Researcher: How can a small protein grip a surface of exposed strands, where backbone groups need hydrogen-bond partners and the side chains between them are largely nonpolar? The target is SAM hydroxide adenosyltransferase from an unclassified Mesotoga, possibly just one domain of it.

Target sequence: MLAGIVGAVARIDKYGNVHTNIPMEAVVYAAIEAGDLVYVTMGTTTIMVPFVTTYGDVDRGQPLARYSDAHVLLAINYGNFAKTYGLEVGSPVYMGLVEKGAYKDELEIRHLVRRRKGRLRER

Starting minibinder: APSVMRDLGSLSREELRRLFSRYYREAQRDARELARAAGESPEALRRAESNPEAEEAFFESMLRVVRSQ

A model of the two together, with the target as the first chain:
């Protein structure tokens, strides 16, 4: 069953992250969760990004989607999403599920690595 | 109400157009209201206004994605 969400850019922060008006309730209803791969369509450009929990869940320079303040945030880890894709307040955004769990194993590995590094630094 | 479109693969182009047009307009209106509440300048709000050509291009891009699945 194919589902998708139409939203728009509500705010661009000082880092160029895109805060959309796509609420968590819509994402849950579309059966999208962390570890999934999603399409993001912006104007005539479409990219595939993982839905994740923090910026470090992708490599430097890679785009991602995550929650911020109960809405979808679009970002580039160590980058400017809005500038890269030419977005401004009011720009329309479509987000649709590509593949359930396509990034799940990668996400788990990254979380394990962060926990081990955190323990070492505590010394 | 979330702007979620379901069963996209089963919709005709005409049905998808109707659903898209409603949610596109709702999304634009909602984003403009949030931006206004956040104190965005009148210039930024004017730049965010939709036009028919931009709406059509966005619909065609979305349709390509939906049909590729």
């Amino acid at each position: 069953m194919l589902a998708g969400i139409v939203g728009a850019v509500a705010r661009i922060d000082k880092y160029g992250n895109v805060h959309t008006n796509i609420p968590m309730e819509a994402v849950v209803y579309a059966a999208i969760e962390a570890g999934d791969l999603v399409y993001v369509t912006m104007g005539t450009t479409t990219i595939m990004v993982p839905f994740v929990t923090t910026y470090g869940d992708v490599d430097r320079g890679q785009p991602l989607a995550r929650y911020s303040d109960a809405h979808v945030l679009l970002a580039i880890n160590y980058g400017n999403f809005a500038k890269t894709y030419g977005l401004e307040v009011g720009s329309p955004v479509y987000m649709g599920l590509v593949e359930k769990g396509a990034y799940k194993d990668e996400l788990e590995i990254r979380h394990l690595v962060r926990r081990r590094k955190g323990r070492l630094r505590e010394r | 109400a979330p702007s979620v479109m379901r069963d996209l693969g089963s919709l005709s182009r005409e049905e998808l157009r109707r659903l898209f047009s409603r949610y596109y307009r709702e999304a634009q209106r909602d984003a403009r209201e949030l931006a206004r509440a956040a104190g965005e300048s009148p210039e930024a709000l004017r730049r965010a206004e939709s036009n028919p050509e931009a709406e059509e291009a966005f619909f065609e891009s979305m349709l390509r994605v939906v049909r590729s699945q």

Modeller: The binder lays a short strand against the target's Leu2 and Gly4 and covers the neighboring surface with helices. All structures and binding effects here are computed, not measured.

Researcher: What happens with the binder substitutions Tyr23 to Trp, Val65 to Trp and Ser68 to Ile? Tyr23 rests on target Val6, Val65 on Tyr39 and Thr46, and Ser68 grazes Tyr39.

Modeller: This mutant ranks far worse than the start and has no reliable placement on the target. Added bulk may crowd the interface, though no single substitution can be blamed.

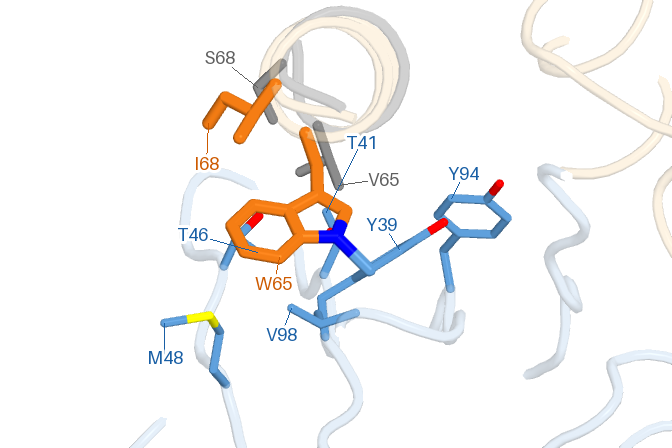
Binder Val65 to Trp and Ser68 to Ile near target Tyr39 and Thr46, with old side chains gray, new ones orange and target residues blue. Dashes in these pictures mark polar contacts in a single prediction; the text follows the consensus of the predictions, so the two can differ.

Researcher: And Pro2 to Ala, Arg6 to Gln and Ala57 to Arg? Pro2 has no lasting contact, Arg6 lies against target Tyr29 and hydrogen-bonds to its backbone, and Ala57 skims Gly43 and Thr44.

Modeller: The calculation disfavors them. Ala2 meets target Asn21 and Ile22, Gln6 touches Met1 and hydrogen-bonds to Tyr29, and Arg57 reaches Thr44. Binder Val4 and Phe58 lose some packing, which may offset those gains.

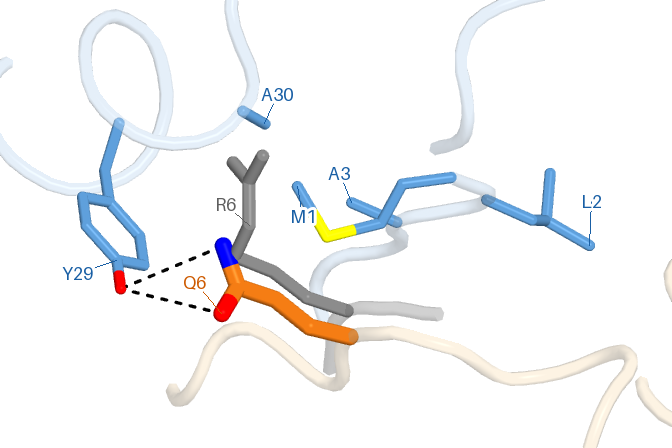
Binder Arg6 to Gln beside target Met1 and Tyr29.

Researcher: What about Ala27 to Ser with Ser61 to Thr? Ala27 sits on target Val6 and Gly7, its backbone hydrogen-bonded to Asn21. Ser61 touches Thr44 and hydrogen-bonds to the Gly43 backbone.

Modeller: The pair ranks far lower, with no dependable bound structure. The earlier contacts don't explain why such small changes cost so much.

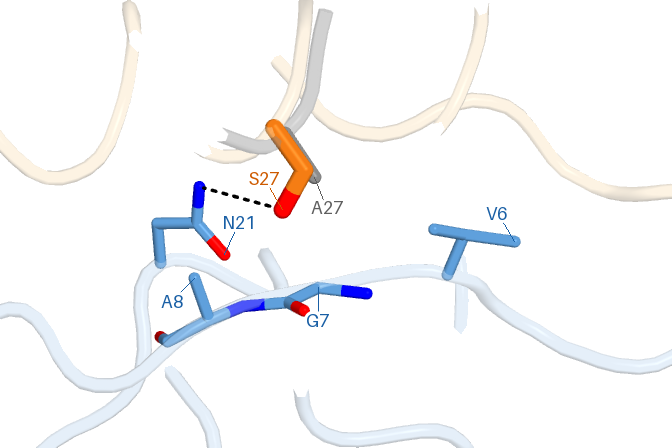
Binder Ala27 to Ser near target Val6, Gly7 and Asn21.

Researcher: Take Pro2 to Ala, Gly9 to Trp and Phe58 to Leu. Pro2 is free, Gly9 brushes target Leu2, and Phe58 covers Thr41, Gly43, Pro92, Val93 and Tyr94.

Modeller: That is inferior by the score. Ala2 touches target Ile22 and Pro23, Trp9 lies on Leu2, and Leu58 keeps only Thr41 and Pro92. As in the other Ala2 mutant, binder Val4 leaves target Ala30, so the strand may shift.

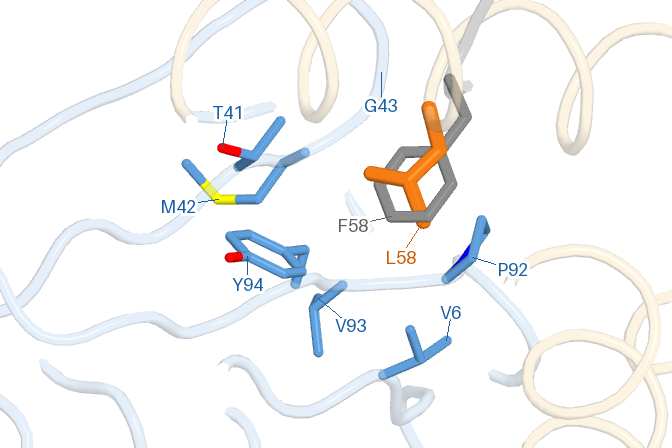
Binder Phe58 to Leu near target Thr41, Pro92 and Tyr94.

Researcher: Suppose Phe58 to Leu comes with Ala1 to Gln and Ser3 to Gly. Ala1 has no steady partner, and Ser3 only skirts target Gly4, Ile5 and Val6.

Modeller: This ranks better and becomes the best design so far. Gln1 lies against target Glu25 and Tyr29, Gly3 forms a backbone hydrogen bond with Val6, and Leu58 contacts Thr41, Pro92 and Val93. Longer strand pairing may outweigh the hydrogen bonds lost by binder Arg6 and Asp30, but the credit is shared.

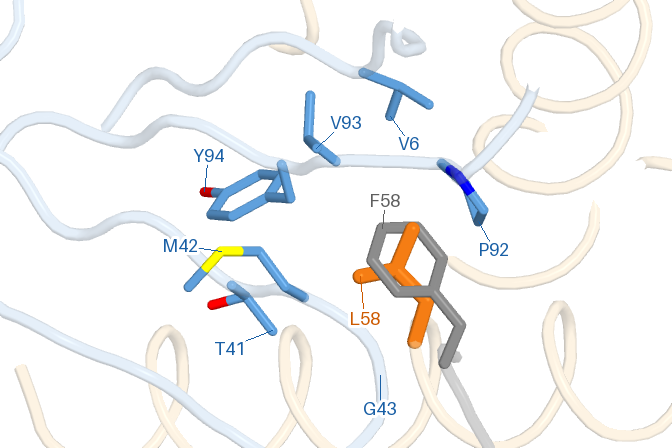
Binder Phe58 to Leu beside target Thr41, Pro92 and Val93.

Researcher: From there, what does Met5 to Lys do? Met5 pairs its backbone with target Gly4 and leans on Tyr94.

Modeller: It is strongly disfavored, and the predicted docking becomes uncertain. A charge probably suits this nonpolar spot poorly, since burying it means stripping away water.

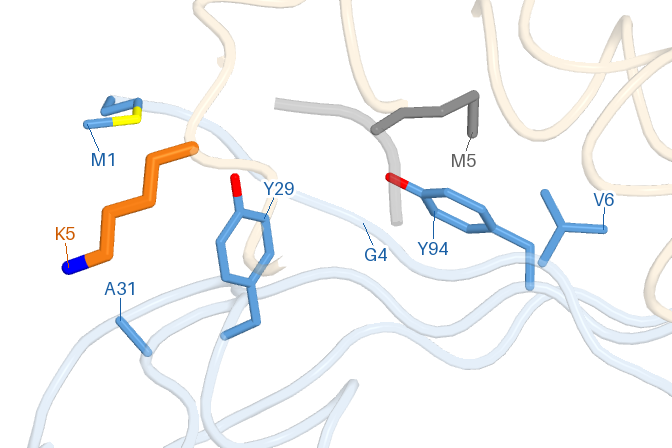
Binder Met5 to Lys, overlaid on the earlier pose, near target Gly4, Val6 and Tyr94.

Researcher: Consider Gln28 to Ala, Ala35 to Phe and Ala57 to Gln. Gln28 hydrogen-bonds to the target's Gly90 backbone, Ala35 grazes Ala10 and Val89, and Ala57 touches Gly43.

Modeller: They rank much worse. Ala28 hardly reaches target Ala8, Phe35 presses on Ala10 and Val89, and Gln57 adds Thr44. Binder Ala27 loses target Val6 and binder Leu34 loses Ala10, perhaps because the new ring displaces their helix.

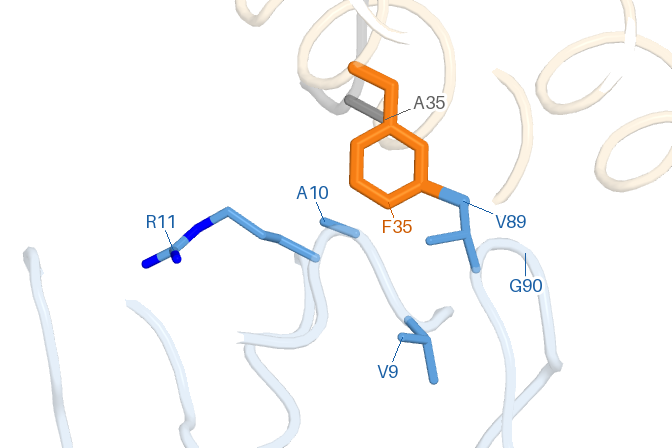
Binder Ala35 to Phe beside target Ala10 and Val89.

Researcher: And Gln28 to Ile alone, at the residue that bonds to target Gly90?

Modeller: The calculation favors it, and it is carried forward. Ile28 only lightly touches target Ala8, Gly90 and Pro92, while binder Glu40 gains Val89. The hydrogen bond appears dispensable, and a nonpolar side chain may suit this patch, though such light contacts explain little.

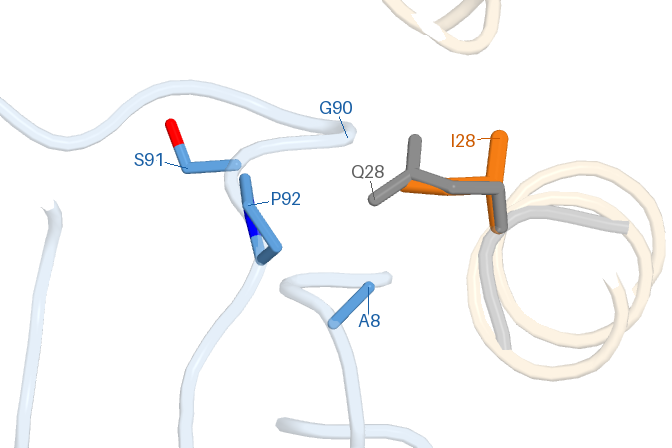
Binder Gln28 to Ile near target Ala8, Gly90 and Pro92.

Researcher: How about Ala48 to Ile with Ser61 to Thr? Ala48 touches target Val89, and Ser61 bonds to the Gly43 backbone.

Modeller: This mutant ranks higher, so both stay. Ile48 remains on target Val89, while Thr61 keeps the hydrogen bond and packs against Thr41 and Thr44. Binder Tyr24 now bonds to the target's Gly90 backbone, and binder Ala27 trades Val6 and Asn21 for Ala8. Either branched side chain may fill space better.

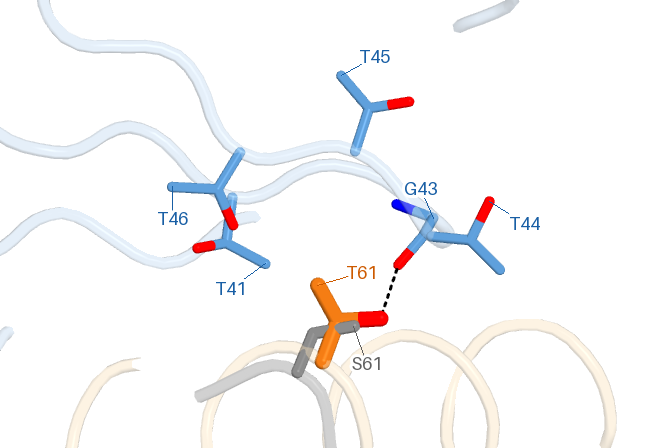
Binder Ser61 to Thr beside target Thr41, Gly43 and Thr44.

Researcher: What of Arg25 to Pro? Arg25 makes no lasting contact with the target.

Modeller: It is far inferior by the score, and no convincing complex emerges. Proline lacks a backbone NH and probably disrupts the first helix, which presents many contact residues.

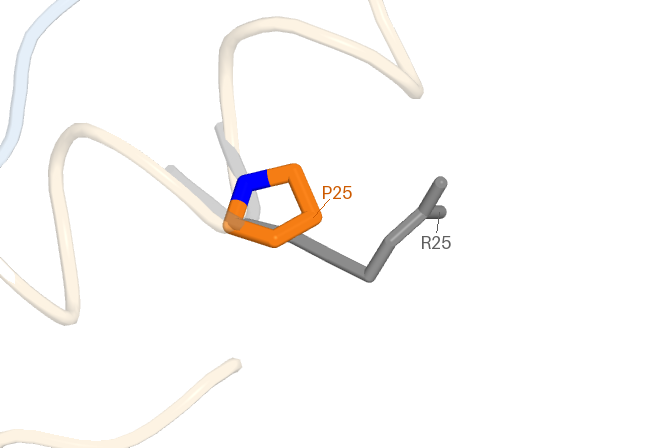
Binder Arg25 to Pro, overlaid on the earlier pose, with no target residue close enough to draw.

Researcher: And Ala57 to Arg by itself? Ala57 just skims target Gly43 and Thr44.

Modeller: The ranking is essentially unchanged, so Ala57 stays. Arg57 lies on target Thr44, probably at an edge with room to spare. That hints that the earlier Arg57 mutant suffered from its other substitutions.

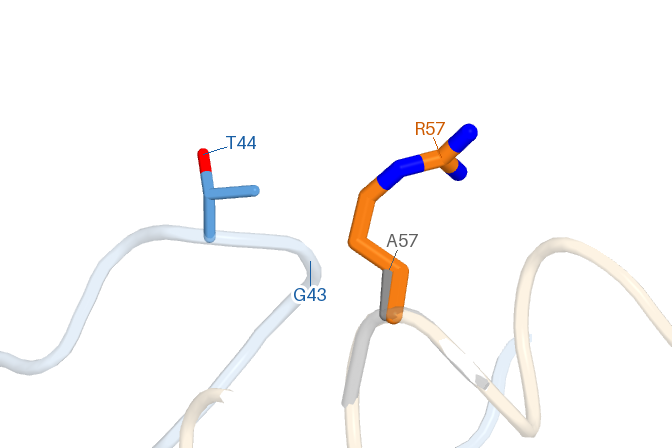
Binder Ala57 to Arg near target Gly43 and Thr44.

Researcher: What about Glu40 to Arg? Glu40 now lies against target Arg11.

Modeller: The mutant ranks far lower and lacks a trustworthy pose. Reversing the charge beside a target arginine plausibly turns attraction into repulsion.

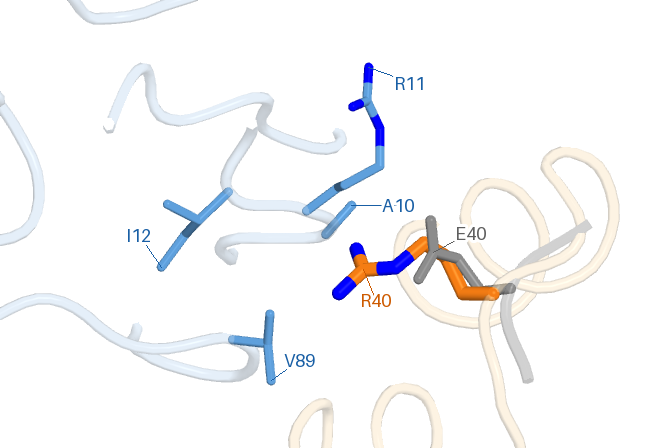
Binder Glu40 to Arg, overlaid on the earlier pose, near target Arg11 and Val89.

Researcher: Then Ile48 to Thr, where the isoleucine rests on target Val89?

Modeller: The calculation heavily disfavors it. Thr48 touches target Val89 and Gly90, but binder Tyr24 loses its Gly90 hydrogen bond, and binder Ala27 and Ile28 leave Ala8. The larger, nonpolar isoleucine probably helps seat that helix.

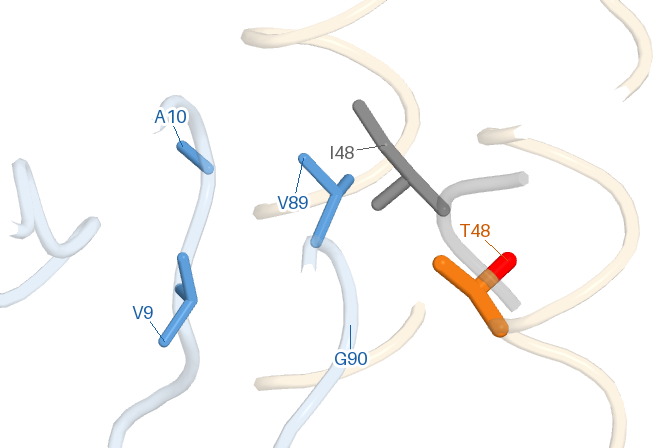
Binder Ile48 to Thr beside target Val89 and Gly90.

Researcher: Take Arg6 to Glu, Ala54 to Ile and Val65 to Thr. Arg6 contacts target Tyr29, Ala54 meets Pro92, and Val65 sits on Tyr39 and Thr46.

Modeller: Together they rank much worse, with the binder's position unresolved. Reversed charge, crowding or added polarity could each be responsible.

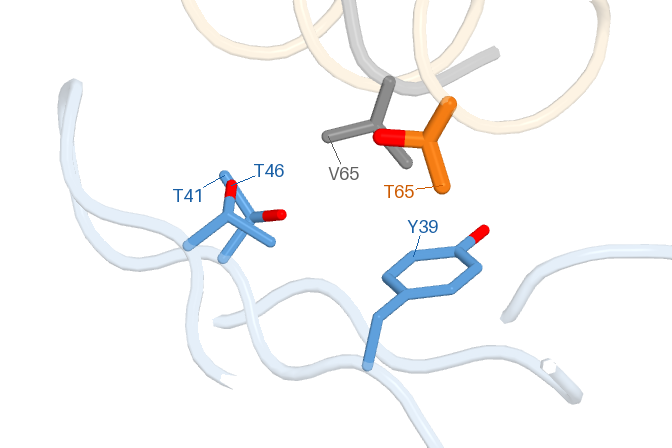
Binder Val65 to Thr near target Tyr39 and Thr46.

Researcher: How do Met5 to Leu, Leu8 to Pro and Ala27 to Ser fare? Met5 pairs with target Gly4 and touches Val6 and Tyr94. Leu8 pairs with Leu2 and also contacts Ala3, while Ala27 covers Gly7 and Ala8.

Modeller: They are superior by the score and are kept. Leu5 retains target Gly4 and Val6, while Pro8 gives up its backbone bond and only brushes Leu2 and Tyr94. Ser27 hydrogen-bonds to target Asn21 and the Val6 backbone, which may compensate. Ser27 and Thr61 were disfavored together in the starting design, so their surroundings evidently matter.

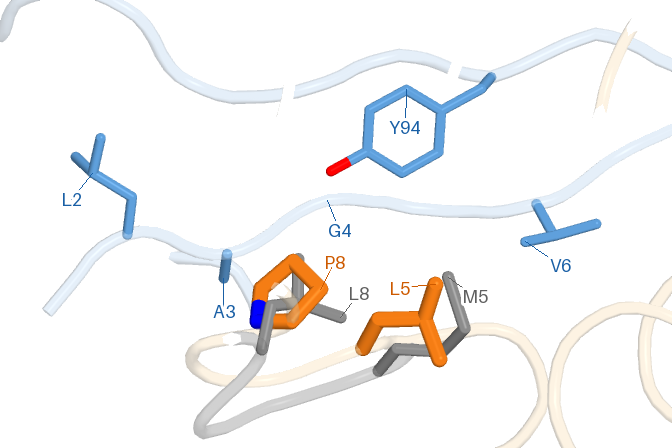
Binder Met5 to Leu and Leu8 to Pro near target Leu2, Gly4, Val6 and Tyr94.

Researcher: And Gln1 to Ala with Leu58 to Phe? Gln1 lies on target Glu25, Ala26 and Tyr29, and Leu58 on Thr41, Met42 and Pro92.

Modeller: Restoring those starting residues ranks far worse and leaves no credible docking. Alanine may surrender useful packing, or phenylalanine may no longer fit.

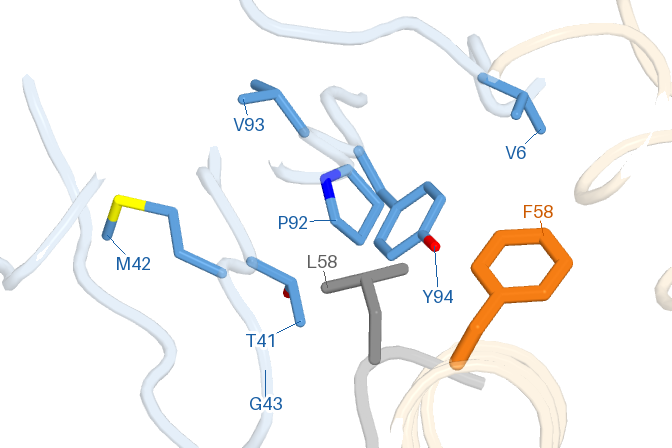
Binder Leu58 to Phe near target Thr41, Met42 and Pro92.

Researcher: Which design is best overall, and what does this target want?

Modeller: The mutant that introduces Leu5, Pro8 and Ser27 is best, ranking far above the start with a confidently predicted interface.

Final sequence: QPGVLRDPGSLSREELRRLFSRYYRESIRDARELARAAGESPEALRRIESNPEAEEALFETMLRVVRSQ

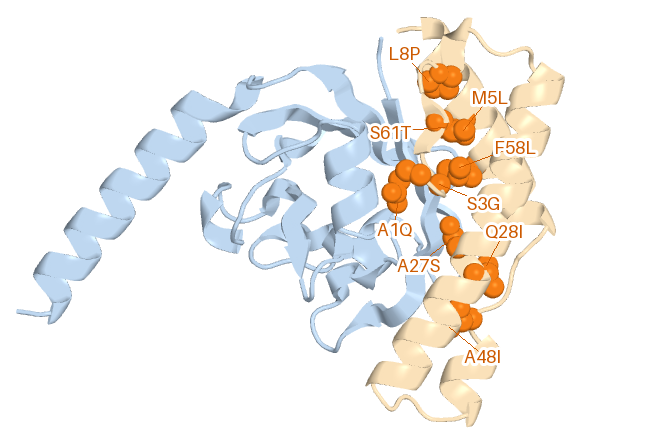
The final complex, with the target pale blue, the binder pale orange and side chains that differ from the start as orange spheres.

The predictions favor backbone pairing of binder Gly3, Leu5 and Asp7 with target Val6, Gly4 and Leu2. They favor nonpolar side chains at binder positions 5, 28 and 48, the last covering target Val89. The best design also has Gln1 on target Tyr29, Leu58 on Pro92 and Val65 on Tyr39, while its small hydroxyl residues, Ser27 and Thr61, bond to target backbone. Support for those comes only from combined substitutions.

The predictions argue against lysine at binder position 5, proline within the first helix, arginine facing target Arg11 and threonine at binder position 48. Mutants adding large aromatic side chains also rank lower, though always with other substitutions present.